A tryptophan is the landmark of this site: it sits on a strand of the target, a broad aromatic face beside valine and isoleucine, with a helix carrying phenylalanine and tyrosine close by. The target is a SnoaL-like domain-containing protein from Flavobacteriales, and the binder is a nanobody. Every structure and every binding outcome described here is computed; none is measured.

Target sequence: MMNKLNNMKKLLLLFLVIAFMGCETKTVEVPVKGGEIMLGKNKGSKFYIAPDENVDVVKNLLKSWNNMDPDGMFEVLEDTITWWVATEKKPIKADKEFIKEYLKSYDSISQVVQGYIPHQWEGQQHVVVSVASREKKYKKDGTFEDDRLFERFFVRDGKIFQVQAWSADWYTND
Starting nanobody: DVQLVESGGGLVQPGGSLRLSCAASESILKGNMLAWYRQGPGEQRELVAVIFISGGTNYADSVKGRFTISRDNAKNMVYLLMSNLRPEDTAVYYCNRFLGTPWGQGTQVTVSS

A model of the two together, with the target as the first chain:
Amino acid sequence: MMNKLNNMKKLLLLFLVIAFMGCETKTVEVPVKGGEIMLGKNKGSKFYIAPDENVDVVKNLLKSWNNMDPDGMFEVLEDTITWWVATEKKPIKADKEFIKEYLKSYDSISQVVQGYIPHQWEGQQHVVVSVASREKKYKKDGTFEDDRLFERFFVRDGKIFQVQAWSADWYTND
Amino acid sequence: DVQLVESGGGLVQPGGSLRLSCAASESILKGNMLAWYRQGPGEQRELVAVIFISGGTNYADSVKGRFTISRDNAKNMVYLLMSNLRPEDTAVYYCNRFLGTPWGQGTQVTVSS
Repeated sequence: MMNKLNNMKKLLLLFLVIAFMGCETKTVEVPVKGGEIMLGKNKGSKFYIAPDENVDVVKNLLKSWNNMDPDGMFEVLEDTITWWVATEKKPIKADKEFIKEYLKSYDSISQVVQGYIPHQWEGQQHVVVSVASREKKYKKDGTFEDDRLFERFFVRDGKIFQVQAWSADWYTND
Repeated sequence: DVQLVESGGGLVQPGGSLRLSCAASESILKGNMLAWYRQGPGEQRELVAVIFISGGTNYADSVKGRFTISRDNAKNMVYLLMSNLRPEDTAVYYCNRFLGTPWGQGTQVTVSS
């Protein structure tokens, strides 16, 4: 009788320990959803914040850009990217040779980011990183360009394949 | 105040050649990348060729090996030498700073089959 009661108490304590061990609290990351796709077959899809490793891809690009290092840039760019400039009606294809020649126009580049927003809609196969920044590009003749930028970087498989860009003069004196 | 004046367009037979000219101010030519664009009938304006400050060049795939962009700093001119012309090259051609605005009137190239 006493051995059965002690075994019942041990079994009850074991169930209590198992129950407490099974009640571990895990933080479940709930995606912050907002916005909406308005056009095409994905209409109605919500956006969410994408993982920060996509921001790291863009940070690495802009570090290499600021160092005028096309080899470093092409560690995180696809071999040919699509560049959509807001004033252009069609995208421009850019490869390493294009970027090398472009960079030879400048003595130095300083792009200072105000913020990164990595975002994706449900079912999207790539991440978009939206970036607001100020960019100074110093020409070889001693003059410079000083721009307010908004850019969207399209990231897949750890590389950028498209950039969309809007720019205006930092001082809108016009 | 930005003045870029295109000229040298015309009617040409398939396989023919034309040289387009772009007169620009010294201030535009100095320190800028320069480009030729085109807009075909019912099409969007597209980049055709770029000449960088370095003297390096880049071409749209559709014109590689047929078109040559060049610059003559002494004459304040940019050129587009078009060879082996095709009907699909029919367009209004524009000269501008690379990614620049506003646009000039352009020069019409018509390749009649």

Numbering runs sequentially along each chain, so nanobody positions need not match antibody schemes. On the target, W83, V85 and I92 form the greasy strand patch, and F98, E101, Y102, K104 and S105 line the helix. Around them lie charged residues, including E88, K89, K90, K139, K140 and D141. The nanobody reaches the strands mainly with CDR3 and the helix mainly with CDR2, while its framework residue E46 pairs with the target's K90. The starting design is the first incumbent.

The first variant is N58Y + F98L + L99F, one replacement in CDR2 and two in CDR3. In the incumbent, binder N58 packs against the target's F98, binder F98 touches W83, I92, F98 and Y102, and L99 covers W83, V85 and E88. So, this variant against the incumbent: the variant is predicted to bind tighter. Y58 keeps the target's F98 and adds a hydrogen bond to the backbone of K93; L98 keeps only Y102; F99 holds L99's contacts and gains I92. The larger aromatic at 99 plausibly suits the greasy patch, but the three replacements are not separated. All three carry forward.

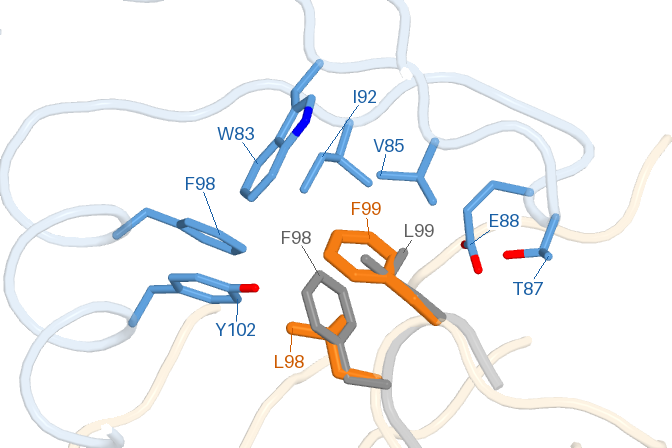
Close-up of L99F and F98L, with the old side chains in gray, the new ones in orange and target residues W83, V85, T87, E88, I92, F98 and Y102 in blue. The close-ups each come from a single predicted structure, whose polar contacts are dashed; a bond that most other predictions lack is treated as absent in the text.

Next comes G31Y in CDR1, where the glycine lies only lightly against the target's K139 and D141. G31Y against the incumbent, on predicted binding: a large advantage to the incumbent, which stays. Y31 finds no lasting contact. Nearby, N32 gains packing and a hydrogen bond with S105, but M33 loses S105 and Y37 loses both its packing and its hydrogen bond with E88. Those losses probably contribute, though the contacts do not show why the tyrosine provokes them.

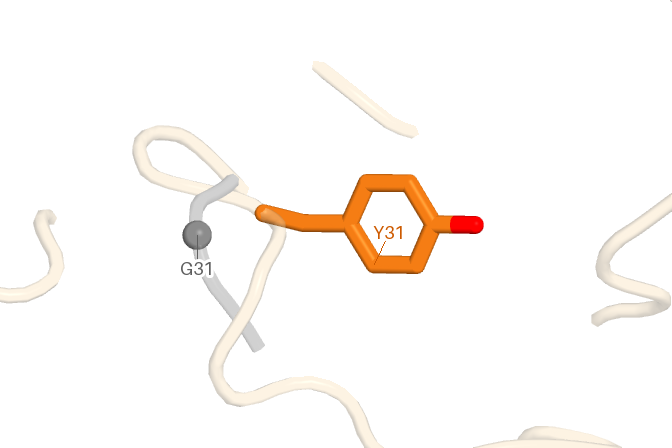
Close-up of G31Y, with the old binder laid onto the new pose and no target residue close enough to be drawn.

G56N is a single replacement in CDR2, at a glycine that just grazes the target's E101. Engineered into the incumbent, it is predicted to preserve binding to the target, so the incumbent is kept. N56 packs on E101 and hydrogen-bonds to it, as a polar amide can. Elsewhere, I53 picks up K104 and F99 picks up Y102, while S54 lets go of K104. The gains may simply be offset by small costs that the contacts do not reveal.

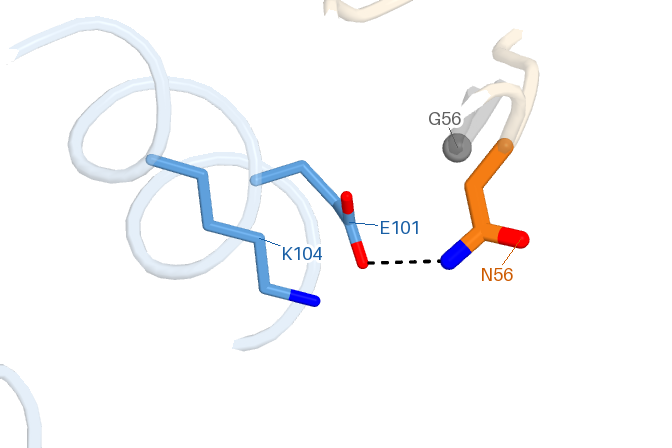
Close-up of G56N, with target residues E101 and K104.

M33Y + F52M + Y58S changes one CDR1 and two CDR2 positions. M33 packs on the target's Y102, S105 and Y106; F52 on F98, E101 and Y102; Y58 on F98, with its hydrogen bond to the K93 backbone. When the three are introduced into the incumbent, predicted binding declines sharply, and the incumbent stands. The model does not settle on a placement for this variant, so there are no new contacts to read and no way to say which replacement does the harm.

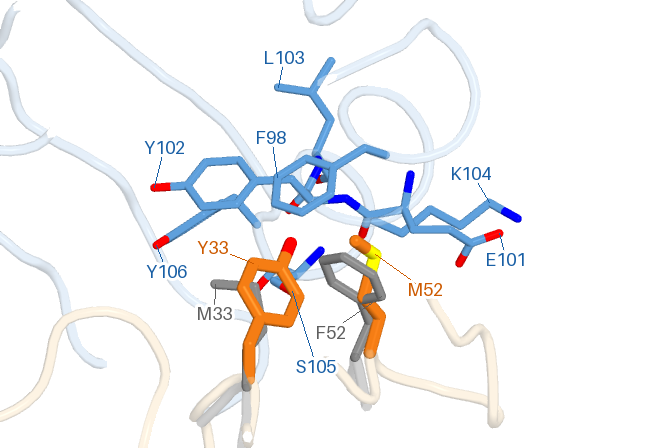
Close-up of M33Y and F52M, with the variant laid onto the earlier design's pose and target residues F98, E101, Y102, L103, K104, S105 and Y106.

F52H + S54W + T101L touches CDR2 twice and CDR3 once. F52 has the helix contacts just described, S54 hydrogen-bonds to the target's E101 and packs on K104, and T101 rests on T87. So, this variant against the incumbent: the variant is predicted to bind far more weakly, and it is set aside. Its placement is too uncertain to interpret. One likely contributor is S54W, which trades a small hydroxyl side chain for a bulky ring that cannot replace the hydroxyl's bond to E101.

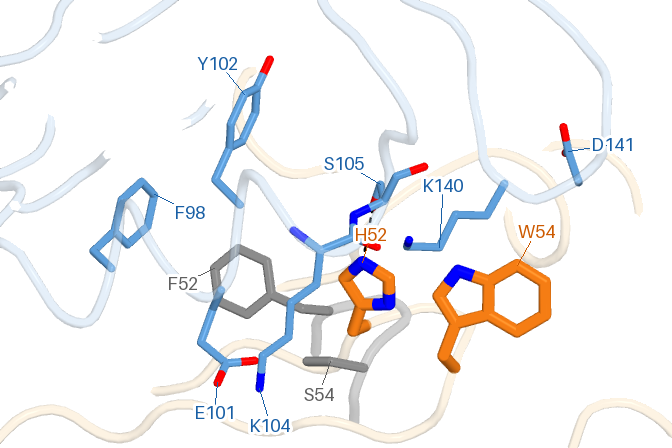
Close-up of F52H and S54W, with target residues F98, E101, Y102, K104, S105, K140 and D141.

N32R + F52N + Y58L spans CDR1 and CDR2. N32 makes only slight contact with the target's K139, F52 covers F98, E101 and Y102, and Y58 holds F98 and the K93 backbone. N32R + F52N + Y58L against the incumbent, on predicted binding: a large advantage to the incumbent, which remains. Again no dependable arrangement emerges. Arginine at 32 would put a positive charge near the positive K139, a plausible source of repulsion, but the other two replacements may matter as much.

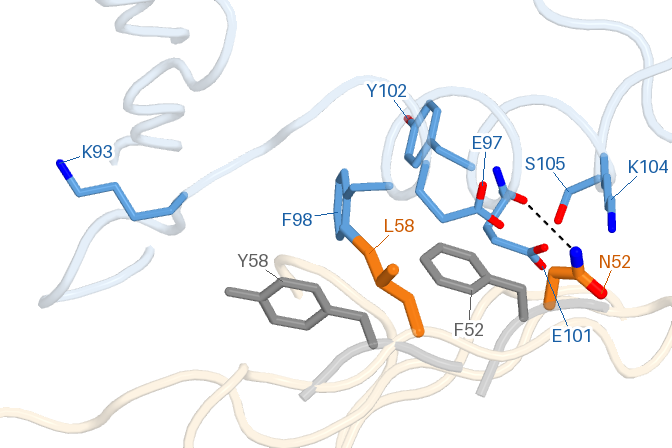
Close-up of F52N and Y58L, with target residues K93, E97, F98, E101, Y102, K104 and S105.

I53V trims a single CDR2 side chain that packs on the target's S105. Engineered into the incumbent, it is predicted to tighten binding to the target, and it carries forward. V53 keeps the packing on S105, and its own backbone now hydrogen-bonds to that serine. The smaller side chain may let the loop sit more closely here.

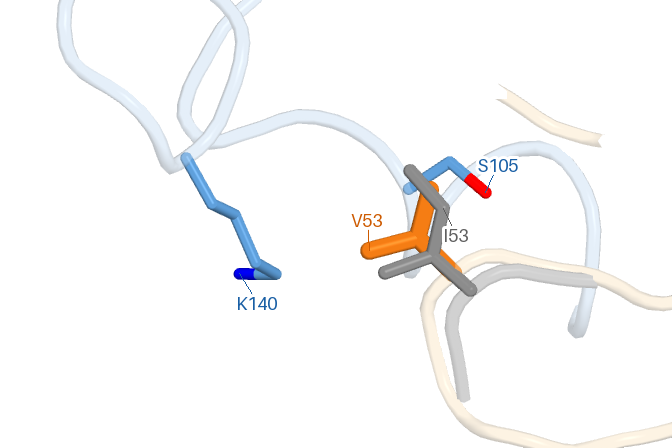
Close-up of I53V, with target residues S105 and K140.

S54E + Y58I + T101H again combines CDR2 and CDR3. S54 bonds to the target's E101 and packs on K104, Y58 packs on F98 and bonds to the K93 backbone, and T101 packs on T87. When these replacements enter the incumbent, predicted binding declines sharply, and the incumbent is retained. E54 packs on K104 and K140 but loses E101; I58 keeps F98 without the K93 bond; H101 keeps T87. Repulsion between the acidic E54 and the target's E101 is a reasonable suspicion, not an isolated cause.

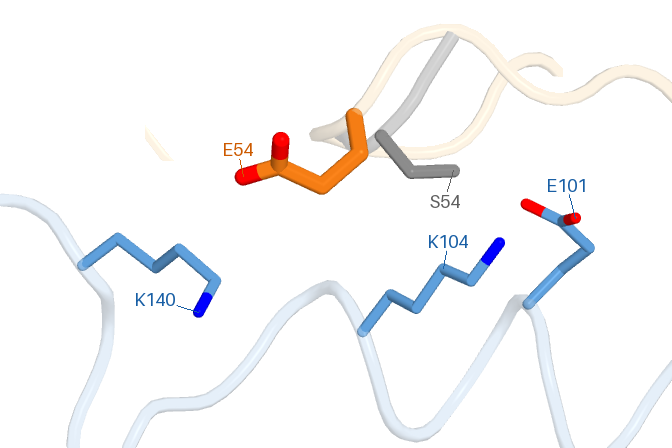
Close-up of S54E, with target residues E101, K104 and K140.

V50W + V53Y + L98M enlarges two CDR2 side chains and alters one in CDR3. V50 lies at the edge of the target's F98, V53 has its packing and backbone bond at S105, and L98 packs on Y102. So, this variant against the incumbent: the variant is predicted to bind far more weakly, and the incumbent holds. The modelled complex is too unsettled to give contacts. Crowding from the two large aromatics is a likely problem, though the methionine is not cleared.

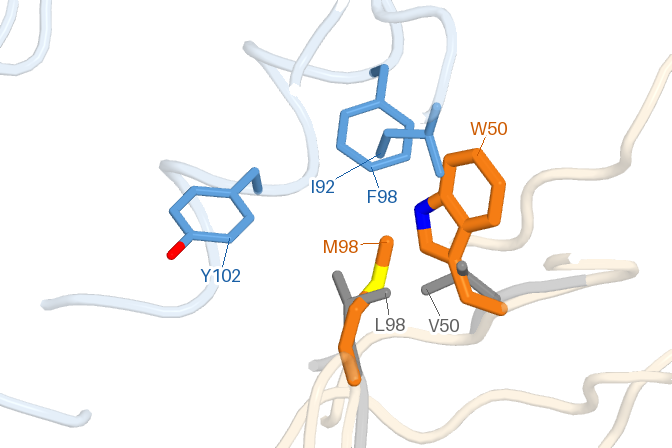
Close-up of L98M and V50W, with the variant laid onto the earlier design's pose and target residues I92, F98 and Y102.

F99Y adds one hydroxyl to the CDR3 phenylalanine, which packs on the target's W83, V85, E88 and I92 while its backbone hydrogen-bonds to T87. F99Y against the incumbent, on predicted binding: a large advantage to the incumbent, which stays. Y99 retains only V85 and E88. Q44 moves from K90 to K89, Y58 gains I92, and D61 forms a salt bridge with K93, yet none of this rescues the variant. A polar hydroxyl probably sits poorly against the W83 and I92 surface.

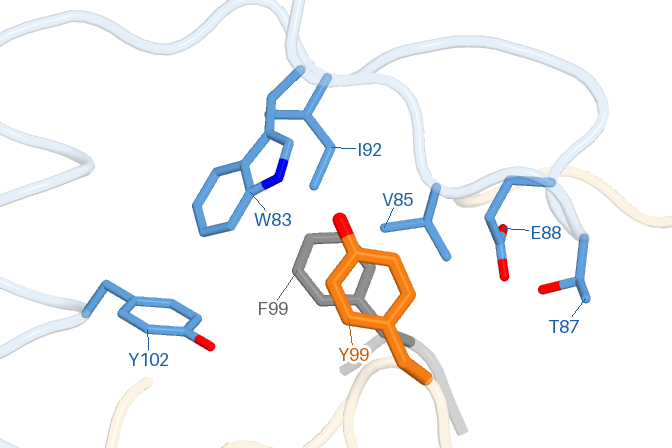
Close-up of F99Y, with target residues W83, V85, T87, E88, I92 and Y102.

G31S + F52Y + L98R places one replacement in each CDR. G31 grazes the target's K139 and D141, F52 packs on F98, E101 and Y102, and L98 packs on Y102. Engineered into the incumbent, the trio is predicted to loosen binding greatly, so nothing carries forward. The model cannot place the variant reliably. Arginine at 98 swaps a greasy side chain for a charged one, a plausible burden, but the trio cannot be untangled.

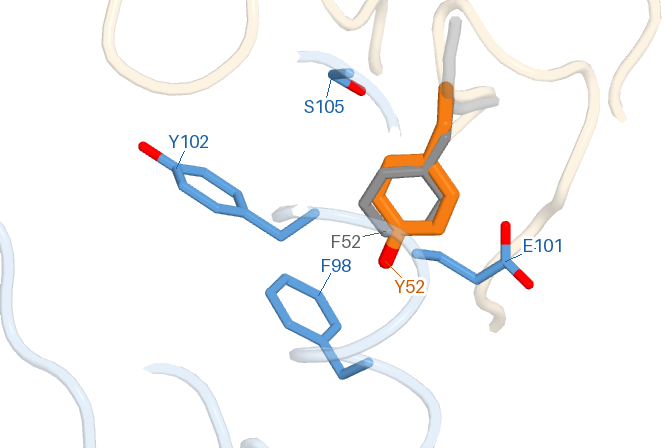
Close-up of F52Y, with the variant laid onto the earlier design's pose and target residues F98, E101, Y102 and S105.

V50A + F99W + T101I alters CDR2 once and CDR3 twice. V50 lies lightly on the target's F98, F99 has its strand contacts and backbone bond to T87, and T101 packs on T87. When the three are introduced into the incumbent, predicted binding declines sharply, and the incumbent stays. W99 keeps W83, V85 and E88 and reaches Y102, but loses I92 and the T87 bond. A50 and I101 hold nothing steadily. L47 loses I92, L98 loses Y102, Q44 trades K90 for K89, and Y58 gains I92. The larger tryptophan may be displacing its neighbors.

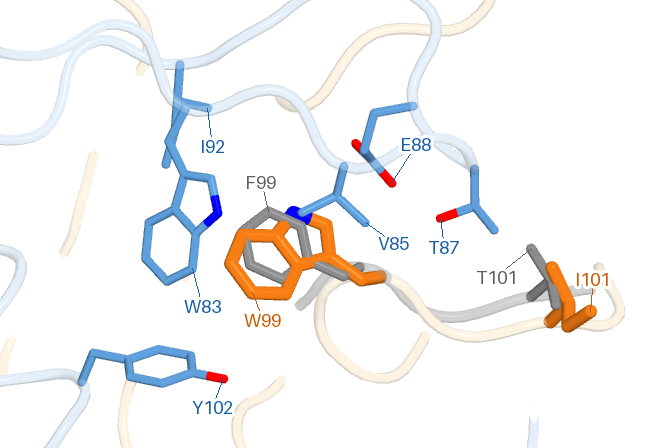
Close-up of F99W and T101I, with target residues W83, V85, T87, E88, I92 and Y102.

F52W + Y58A + F99Y returns to three familiar positions: F52 on the target's helix, Y58 on F98 and the K93 backbone, and F99 on the strand patch and T87. So, this variant against the incumbent: the variant is predicted to bind far more weakly, and it is dropped. No trustworthy pose is available. The added hydroxyl at 99 is a likely contributor, since F99Y alone is already predicted to be very costly; the other two remain unjudged.

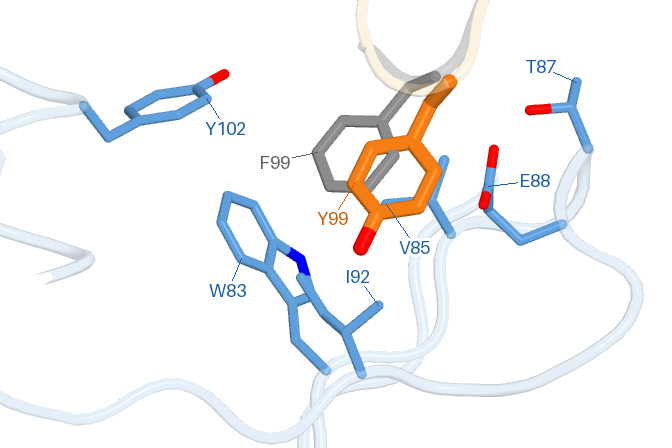
Close-up of F99Y, with the variant laid onto the earlier design's pose and target residues W83, V85, T87, E88, I92 and Y102.

G31Y + S54T + Y58N brings back the CDR1 tyrosine alongside two CDR2 replacements. G31 barely meets the target's K139 and D141, S54 bonds to E101 and packs on K104, and Y58 holds F98 and the K93 backbone. G31Y + S54T + Y58N against the incumbent, on predicted binding: advantage to the variant, which becomes the incumbent. Y31 now packs on K140 and D141, T54 preserves both serine contacts, N58 keeps F98 but gives up K93, and V53 gains K140. The new tyrosine contacts may help, but G31Y alone fared badly in an earlier background, so the credit belongs to the combination.

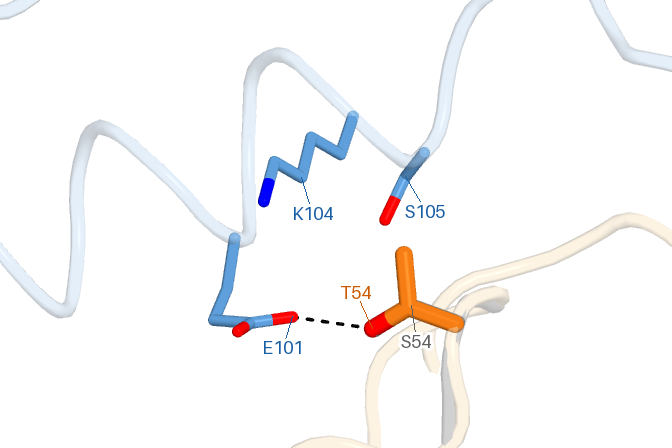
Close-up of S54T, with target residues E101, K104 and S105.

F52Y + N58Y + T101R starts from that new incumbent, where F52 packs on the target's F98, E101 and Y102, N58 on F98, and T101 on T87. Engineered into it, the trio is predicted to loosen binding, and the incumbent stays. The whole pose shifts. Y52 trades Y102 for E97; Y58 packs on I92 and F98 and bonds to the K93 backbone; R101 forms salt bridges with D147 and D169. The backbone of Y31 bonds to S105, M33 exchanges S105 and Y106 for F98 and E101, and Q44 loses K90. The new charge pairs apparently do not repay the disruption.

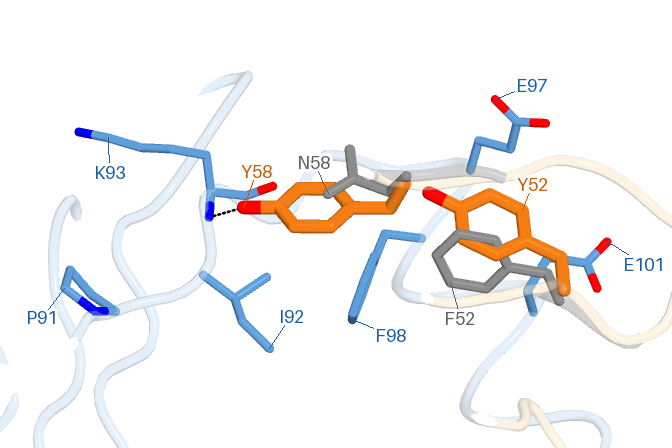
Close-up of F52Y and N58Y, with the old binder laid onto the new pose and target residues P91, I92, K93, E97, F98 and E101.

F52Y + G56S + F99L affects CDR2 twice and CDR3 once. F52 keeps its three helix contacts in the incumbent, G56 skims the target's E101, and F99 covers W83, V85, E88 and I92. When these replacements are introduced, predicted binding declines sharply, and the incumbent is unchanged. The variant's position remains unresolved. Leucine at 99 offers less surface to the strand patch, a possible part of the loss.

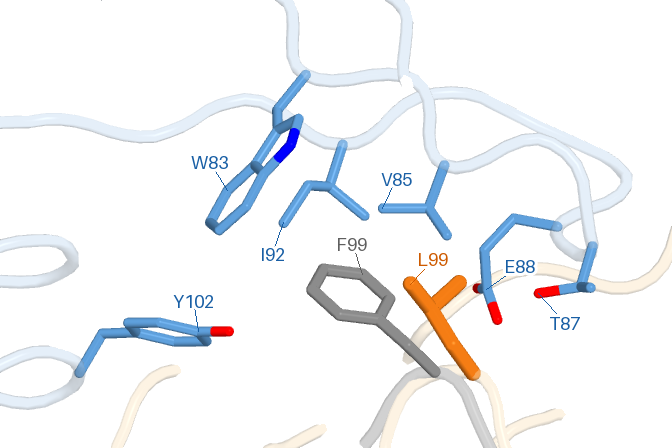
Close-up of F99L, with the variant laid onto the earlier design's pose and target residues W83, V85, T87, E88, I92 and Y102.

T54K tests one CDR2 position alone. T54 hydrogen-bonds to the target's E101 and packs on K104. So, the T54K variant against the incumbent: the variant is predicted to bind far more weakly, and threonine stays. No reliable contacts can be read from the model. Lysine brings a positive charge near K104, so repulsion is a plausible reason.

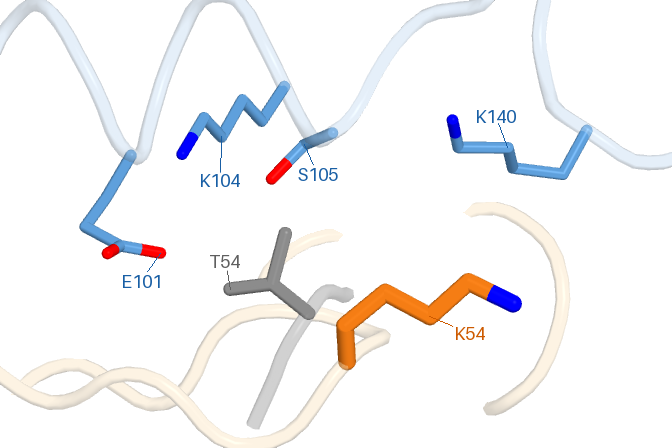
Close-up of T54K, with the variant laid onto the earlier design's pose and target residues E101, K104, S105 and K140.

Y31H + N32Q + N58M covers two CDR1 positions and one in CDR2. Y31 packs on the target's K140 and D141, N32 hydrogen-bonds to K139, and N58 packs on F98. Y31H + N32Q + N58M against the incumbent, on predicted binding: a large advantage to the incumbent. H31 and M58 keep their predecessors' contacts, but Q32 merely brushes K139. The lost hydrogen bond is the clearest change and may contribute, without proving that N32Q alone is responsible.

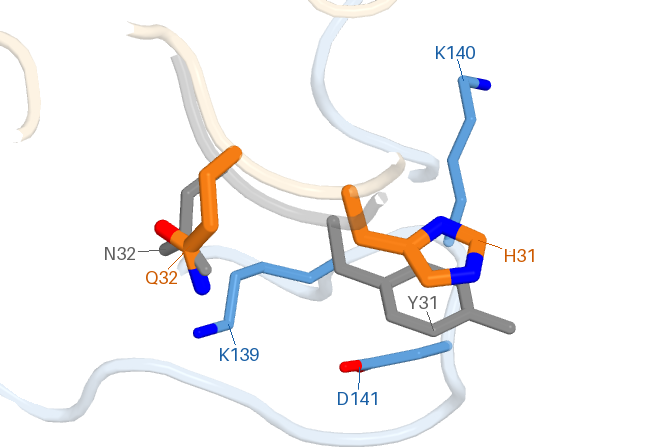
Close-up of Y31H and N32Q, with target residues K139, K140 and D141.

The overall best is therefore the incumbent set by G31Y + S54T + Y58N. It differs from the starting design by G31Y, I53V, S54T, F98L and L99F, with position 58 back to asparagine, and is predicted to bind far better than that start.

Best design: DVQLVESGGGLVQPGGSLRLSCAASESILKYNMLAWYRQGPGEQRELVAVIFVTGGTNYADSVKGRFTISRDNAKNMVYLLMSNLRPEDTAVYYCNRLFGTPWGQGTQVTVSS

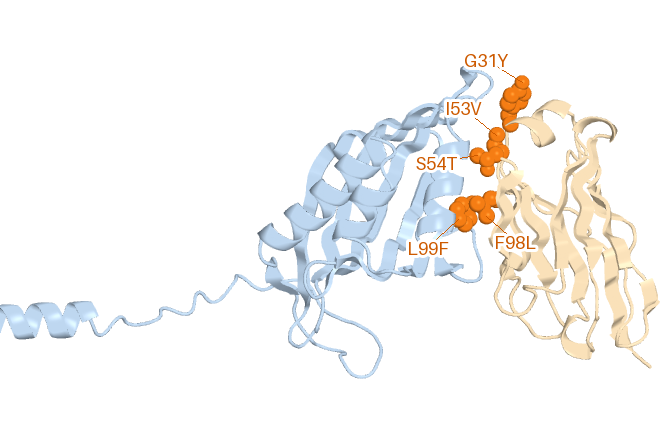
The whole final complex, with the target in pale blue, the binder in pale orange and the side chains that differ from the start as orange spheres.

What the predictions favor is a greasy CDR3 anchor beside a compact, polar-edged CDR2. At binder position 99, phenylalanine suits the W83, V85 and I92 patch: tyrosine alone is predicted to be very costly, and tryptophan and leucine appear only in losing combinations. Leucine at 98 serves against Y102, though its benefit over phenylalanine is not isolated.

On the helix, keep F52; every replacement there comes in a losing combination, even the aromatic ones, so the warning is consistent but not isolated. Position 53 favors small valine over isoleucine. Position 54 wants a small hydroxyl side chain, serine or threonine, facing E101 and K104; lysine alone is predicted to be strongly unfavorable, and glutamate and tryptophan fail in company. Position 58 accepts asparagine or tyrosine in improving designs, and position 56 tolerates glycine or asparagine.

At the edge, Y31 can use K140 and D141, but its value depends on the surrounding design. N32 is worth keeping for K139, and T101 for T87, with the caution that their replacements were never tried alone. The framework contacts, including E46 with K90 and Y37 with E88, are untested by replacement and best left in place. Above all, avoid polar additions against the tryptophan patch, and be wary of bulk or charge in the tight CDR2 contacts.